The site on this bacterial metal resistance protein posed a mixed chemical problem: a largely helical surface of aliphatic and aromatic side chains had to be covered, while the lysines and glutamate among them needed water or polar partners. The binder was a 122-residue nanobody. Structures and outcomes alike came from computation, not from experiment.

Target sequence: MQHEHKKHKEITSRLKRVNGHLLKVIAMLENDEECIDIAQQLHAVERALNGAKKALIYNHVNDCLEEKSGTSKSVLEEFKQITKYM

Starting nanobody: QVQLQESGGGSVQPGGSLTLSCAASGYNIRIYISGWFRQAPGKENEGVAAILSSSGSTTYADSVKGRFTISRDNAKDTVYLRMNSLKPEDTAIYYCASLIVALGTGEANVYWGQGTQVTVSS

Computed backbone of the complex, before any changes:
């Protein structure tokens, strides 16, 4: 059963934009555009993807650690996992 | 720029106490989780304690439960680790870490302090 993903809608939109940008970089490669230009665009894609990841981690904290009532999750173990991705 | 600064480390005898501080600074930030990690010579980095800023919920490594207390002062953006009944096995470099959101961008990052030495010598 899927729960509502309303809070992830903004992240999904960001990821769709990143995907579109990445497809453009692929097209630049297929058209033999300049290597420096391709590298610059790929770097921008990398930065945008990383930003989406950081926003997802922020939503995770709000959804799973701060909003759940009565949950005795280990804050320490969750934080240890977060440090691996950031 | 967001920065974390630890302080309060030093040398004590077994059974002694120390309080570590970690002050966060930065423009327009919100701290969501803070924690302390430690690394002893030849050992892996170990999580010690963490606190969730909204609820104040805390958890601790089994090795420090009952002896260490993590707390926070939200007005000062500072987290503390009170360490009582210190043992030689607690000797390590202690690092604070925090998950912080820059409110201008809405993006979270984990920031680390530079570390402070705690030495418990017999």
């Amino acid at each position: 059963m899927q729960h509502e993903h309303k809070k992830h809608k903004e992240i999904t939109s960001r990821l769709k934009r990143v995907n579109g940008h990445l497809l453009k970089v692929i097209a630049m490669l297929e058209n033999d555009e300049e290597c420096i230009d391709i590298a610059q665009q790929l770097h921008a894609v990398e930065r945008a993807l990383n930003g989406a990841k950081k926003a997802l981690i922020y939503n995770h904290v709000n959804d799973c650690l701060e909003e759940k009532s009565g949950t005795s999750k280990s804050v320490l173990e969750e934080f240890k996992q977060i440090t691996k991705y950031m | 720029q967001v920065q974390l600064q630890e302080s309060g480390g030093g040398s004590v005898q077994p059974g002694g106490s120390l309080t570590l501080s970690c002050a966060a600074s930065g423009y327009n930030i919100r701290i969501y989780i803070s924690g302390w990690f430690r690394q002893a010579p030849g050992k892996e980095n170990e999580g010690v304690a963490a606190i969730l800023s909204s609820s104040g919920s805390t958890t601790y490594a089994d090795s420090v439960k009952g002896r260490f207390t993590i707390s926070r002062d939200n007005a000062k953006d500072t987290v503390y680790l009170r360490m009582n009944s210190l043992k030689p096995e607690d000797t390590a470099i202690y690092y604070c870490a925090s998950l912080i959101v820059a409110l201008g961008t809405g993006e979270a990052n984990v920031y680390w302090g530079q570390g402070t030495q705690v030495t418990v010598s017999s």

Residues were numbered sequentially along each chain, without an antibody numbering scheme. At the start, CDR1 lay against target Y58, V61, L65 and F79, and CDR2 covered L65, E66 and S74 to L76. CDR3 reached target residues including K54, Y58 and F79 to M86, while the nanobody's framework residues F37 and W112 added packing. Every change was made in the nanobody, and each mutant was compared with the template, the best design up to that point.

G35N was expected to hurt binding. The CDR1 glycine had only grazed target F79, and the mutant could not be placed reliably on the target. Since glycine has no side chain, the added amide may have lacked room.

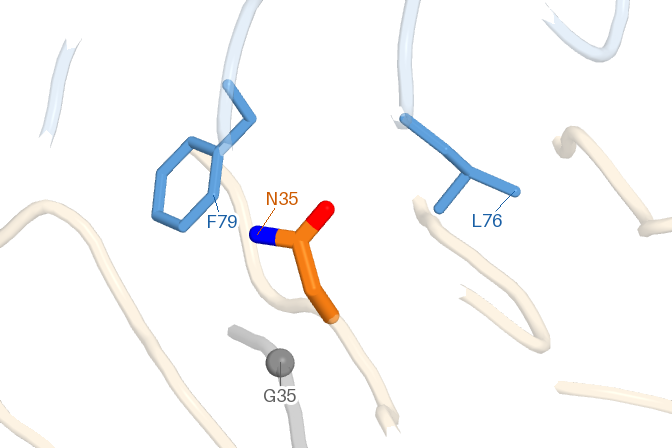
G35N near target L76 and F79, with the old side chain gray, the new one orange and target residues blue. Here and below, any dashes link polar atoms that lie close in one sampled model; the discussion ignores those that don't recur across predictions.

For I33F+S54V, the expected harm was large. In the template, I33 packed against target V61, L65 and F79, and S54 hydrogen-bonded to target E66. The mutant had no dependable pose. Phenylalanine added bulk and valine removed a hydroxyl, but their effects could not be separated.

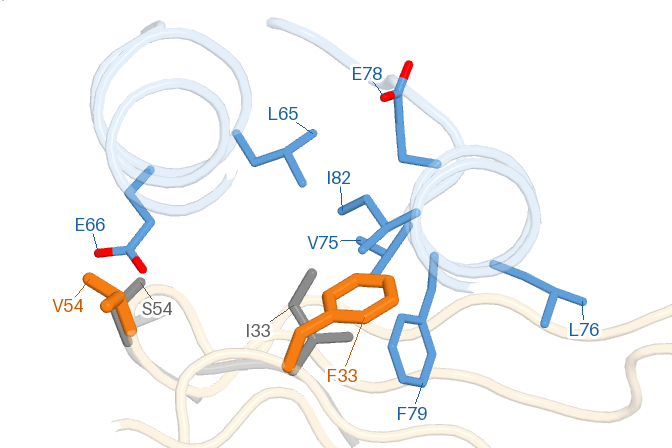
I33F+S54V laid onto the template's pose, near target L65, E66, V75 and F79.

A108L was expected to help and became the template. Alanine at this CDR3 position had packed only on target Y58. Leucine kept that contact, reached M86 and formed a backbone hydrogen bond to target K54, while the nanobody's E107 traded packing on that lysine for a salt bridge. The longer nonpolar side chain probably covered surface that alanine had left open.

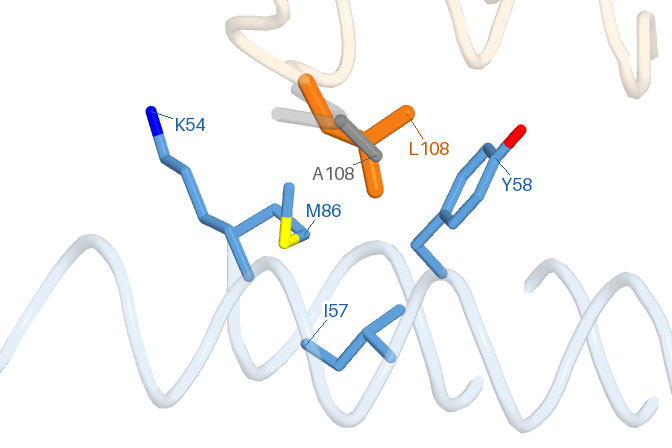
A108L with target K54, I57, Y58 and M86.

V110L was expected to make little difference and was not kept. Both side chains packed against target F79, T83 and M86, suggesting that this patch accepted either aliphatic shape.

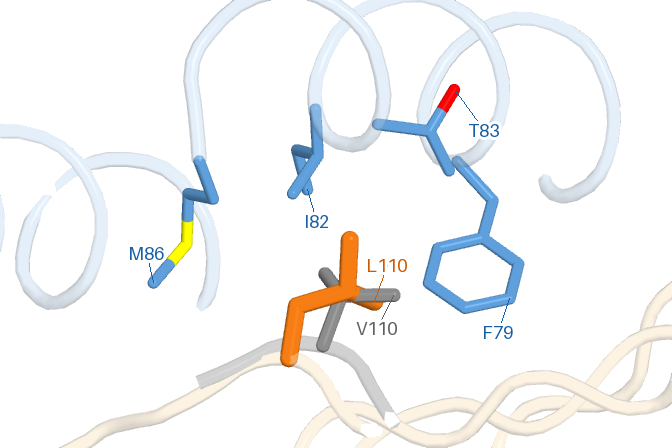
V110L with target F79, I82, T83 and M86.

Y32M+A50F was expected to hurt badly. Y32 had packed on and hydrogen-bonded to target Y58, while A50 in CDR2 sat against V75 and L76. No credible complex emerged. The ring at position 50 may have crowded the target, although the change at 32 could also have contributed.

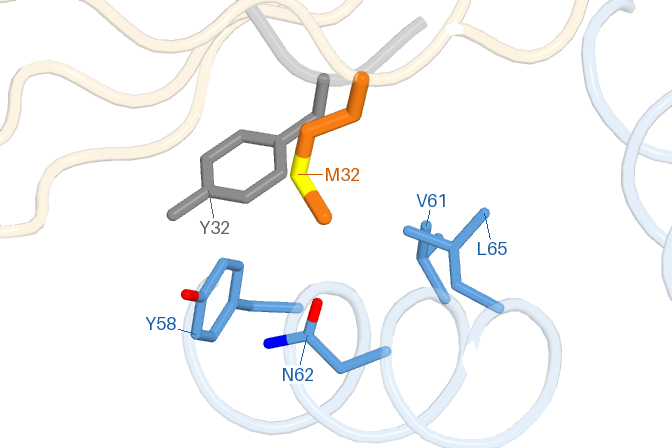
Y32M with target Y58, V61, N62 and L65.

With E107D, expected binding stayed about the same, and the template was retained. Aspartate preserved the salt bridge to target K54, so a shorter side chain apparently sufficed to deliver the negative charge.

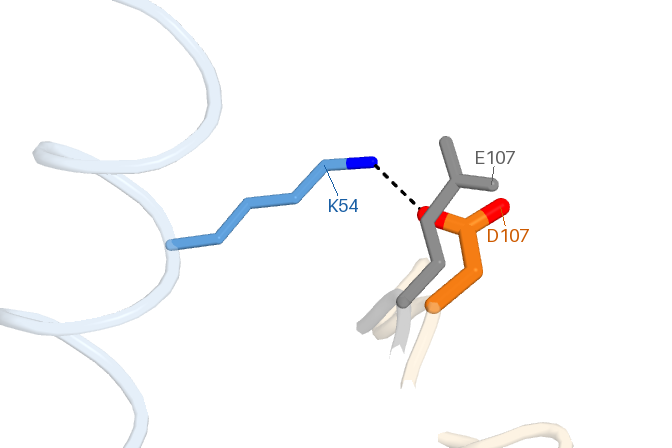
E107D with target K54.

Y32G+N109Y was expected to hurt. Glycine gave up the packing and hydrogen bond to target Y58, and tyrosine at 109 lost the hydrogen bond to target K54, only brushing that residue and M86. The nanobody shifted: I33 gained contact with target Y58 and N62, but A50 left V75 and L76, and L52 left V75. Either change could have caused the shift.

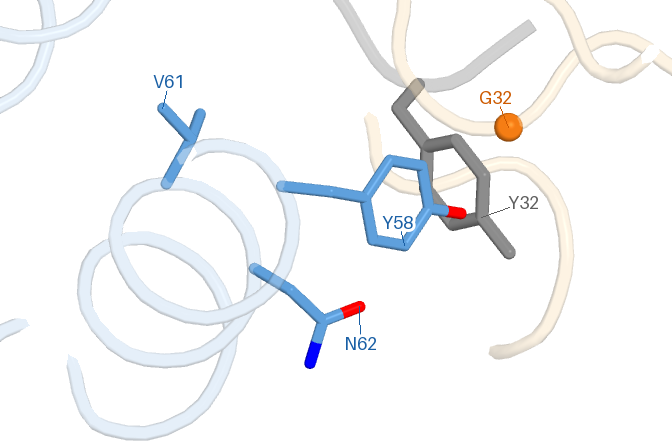
Y32G with target Y58, V61 and N62.

A50L+L108V was expected to hurt severely. It enlarged the residue facing target V75 and L76 and shortened the one spanning Y58 and M86, and the mutant's placement was unreliable. Crowding at the former and lost reach at the latter were both plausible.

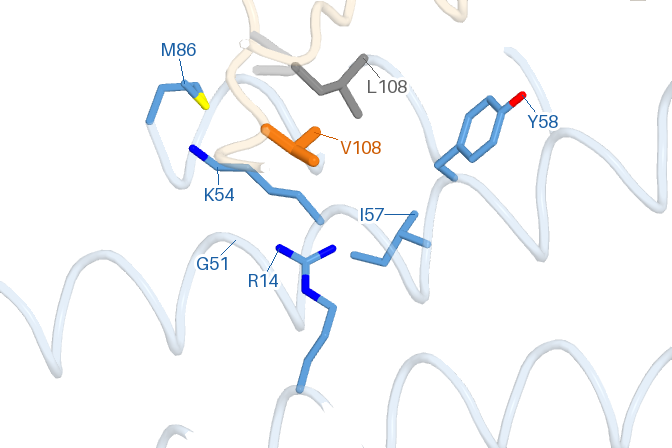
L108V with target K54, I57, Y58 and M86.

G35P, too, was expected to hurt greatly. The glycine's faint contact with target F79 could not explain why the mutant lacked a convincing pose. Proline restricts the backbone and removes its amide hydrogen, so it may have disturbed the nanobody's own structure.

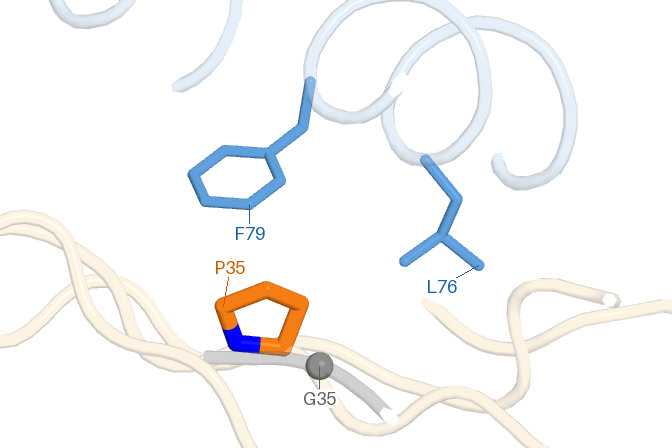
G35P near target L76 and F79.

A50W was expected to do considerable harm. Alanine had fitted against target V75 and L76, whereas tryptophan yielded no trustworthy complex. This single change suggested that the space suited a methyl group but not a large ring system.

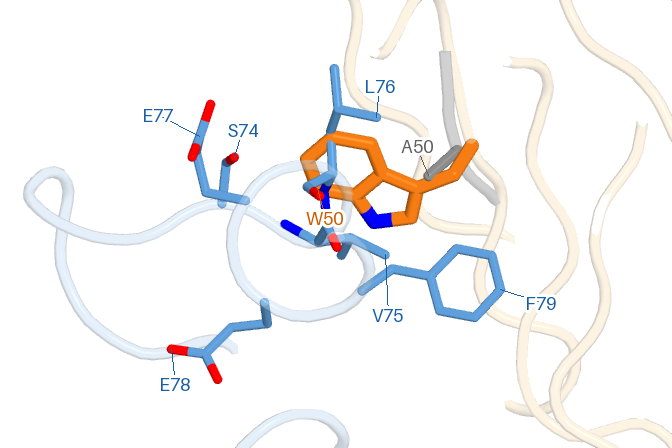
A50W laid onto the template's pose, beside target S74 to F79.

S34N was expected neither to help nor to hurt and was set aside. Serine and asparagine each made only marginal contact with target F79, consistent with a CDR1 side chain that contributed little to the interface.

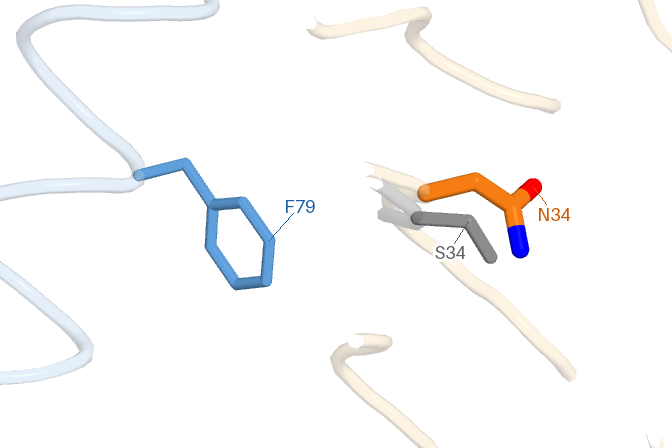
S34N near target F79.

V110T was expected to hurt substantially. Threonine still packed on target T83 and M86 but lost F79. The pose moved, drawing the nanobody's A50 off V75 and L76, and new hydrogen bonds elsewhere to target E66 and K80 did not compensate. Because threonine is close to valine in size and leucine had been tolerated, the likely cause was a hydroxyl placed in a nonpolar patch.

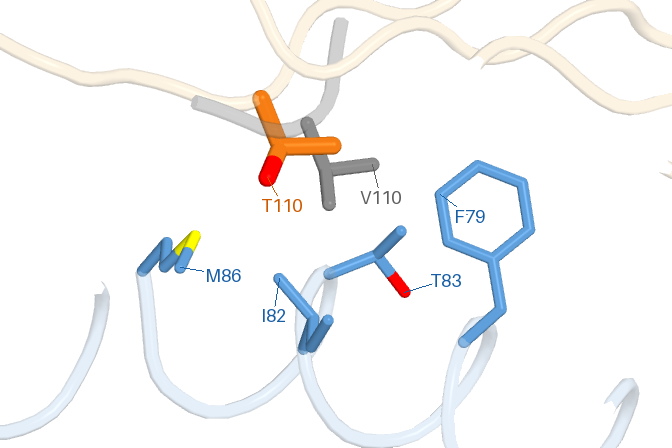
V110T with target F79, I82, T83 and M86.

Y32L was expected to help, and it joined A108L in the template. Leucine gave up the hydrogen bond to target Y58 but packed against both Y58 and V61, and the nanobody's L108 gained contact with target I57. The hydrogen bond was thus dispensable, and well-fitted nonpolar packing seemed to matter more here.

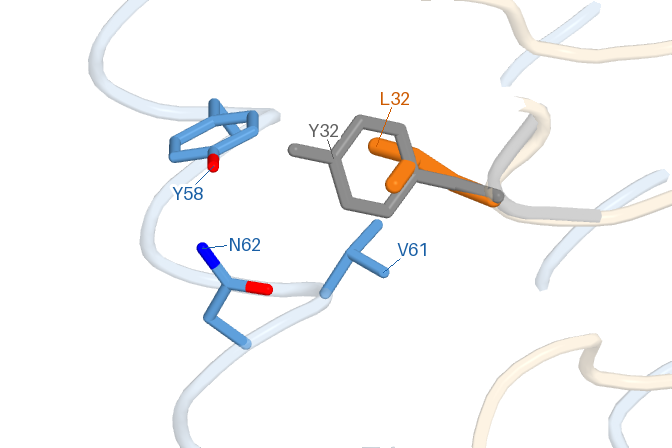
Y32L with target Y58, V61 and N62.

I33F on its own was expected to hurt sharply. Isoleucine had packed against target V61 and F79 in this template, and the mutant could not be positioned with confidence. Hydrophobicity alone was evidently insufficient, probably because the rigid ring did not fit. This change might also have accounted for the earlier result with I33F+S54V.

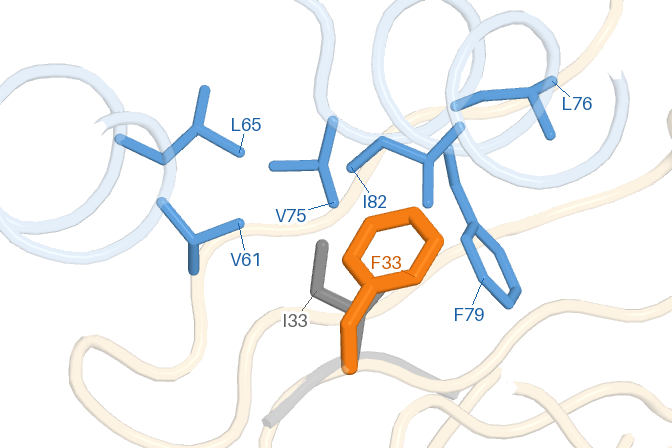
I33F laid onto the template's pose, near target V61, L65, V75 and F79.

S54K+V110L was expected to help, and both changes were carried forward. In this template, the nanobody's S54 merely packed on target E66. Lysine kept that packing and added a backbone hydrogen bond, and the neighbouring S55 also formed hydrogen bonds to E66. A positive charge may have suited the glutamate, although no salt bridge was modelled. Leucine at 110 added target F79 to the valine's contacts with T83 and M86, while the nanobody's L32 lost V61. V110L alone had been neutral, but on a different template, so the gain could not be assigned to either change.

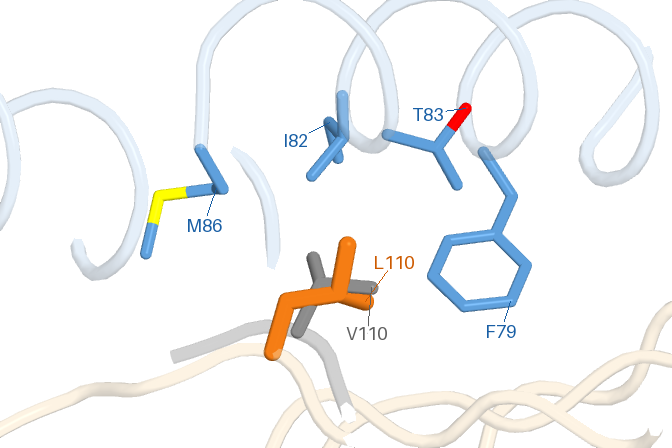
V110L with target F79, I82, T83 and M86.

The expected effect of I33V+L99D was to hurt markedly. I33 now packed on target V75 and F79, and L99 in CDR3 on I82 and M86. The mutant had no reliable binding pose. Burying a carboxylate against nonpolar residues is usually costly, but the shorter side chain at 33 may have shared the blame.

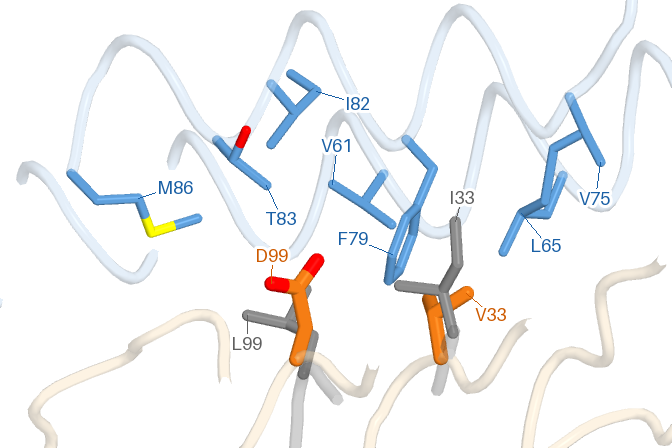
I33V+L99D with target V75, F79, I82 and M86.

G35S was expected to hurt considerably. Serine packed on target F79, which glycine had scarcely reached, and contact with target V75 passed from the nanobody's A50 to T59. These modest differences did not explain so large a penalty. Together with the asparagine and proline results, it suggested that the position needed glycine's small size or backbone freedom.

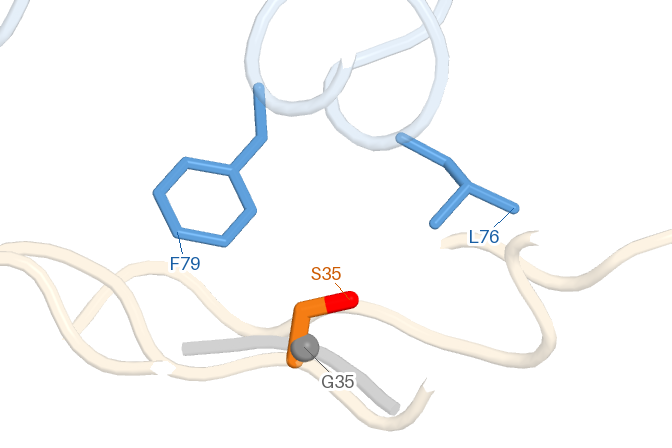
G35S near target L76 and F79.

A50W, repeated on the updated template, was again expected to hurt heavily. Alanine now touched target F79 as well as V75 and L76, and tryptophan once more left the pose uncertain. The improvements elsewhere had apparently made no extra room.

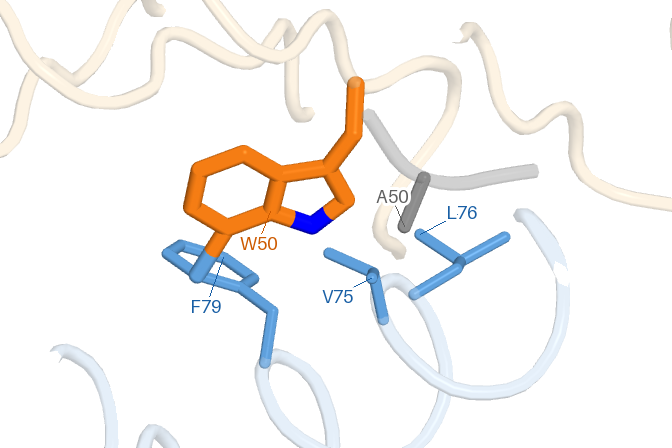
A50W with target V75, L76 and F79.

The best design overall carried Y32L+S54K+A108L+V110L. It was expected to bind far better than the starting nanobody, although its predicted interface was only moderately confident.

Final nanobody: QVQLQESGGGSVQPGGSLTLSCAASGYNIRILISGWFRQAPGKENEGVAAILSKSGSTTYADSVKGRFTISRDNAKDTVYLRMNSLKPEDTAIYYCASLIVALGTGELNLYWGQGTQVTVSS

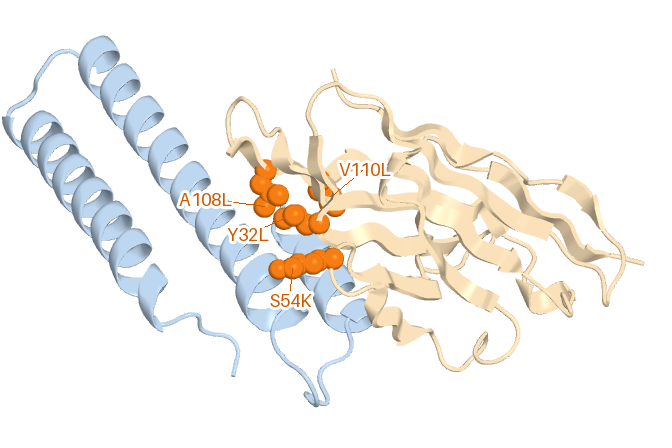
The final complex, with the target pale blue, the nanobody pale orange and side chains that differ from the start as orange spheres.

The predictions favored a binder that covered the target's nonpolar surface with aliphatic side chains of matched size. Leucines at nanobody positions 32 and 108 suited target Y58, with the latter also reaching I57 and M86. Around target V75, L76, F79, I82, T83 and M86, the favored arrangement was isoleucine at 33, alanine at 50, leucine at 99 and leucine or valine at 110, supported by the nanobody's F37, L52, A97 and W112, which were never varied. Polar contacts completed the interface: either acidic residue at 107 paired with target K54, the nanobody's N109 hydrogen-bonded to the same lysine, its K54 and S55 engaged target E66, and its T59 bonded to the backbone of target V75 and L76. The predictions argued against replacing the nanobody's G35, against bulky rings at 33 or 50, and against a hydroxyl at 110. Less certainly, because these were tested only alongside other changes, they also disfavored a charge at 99 and the loss of the side chain at 32.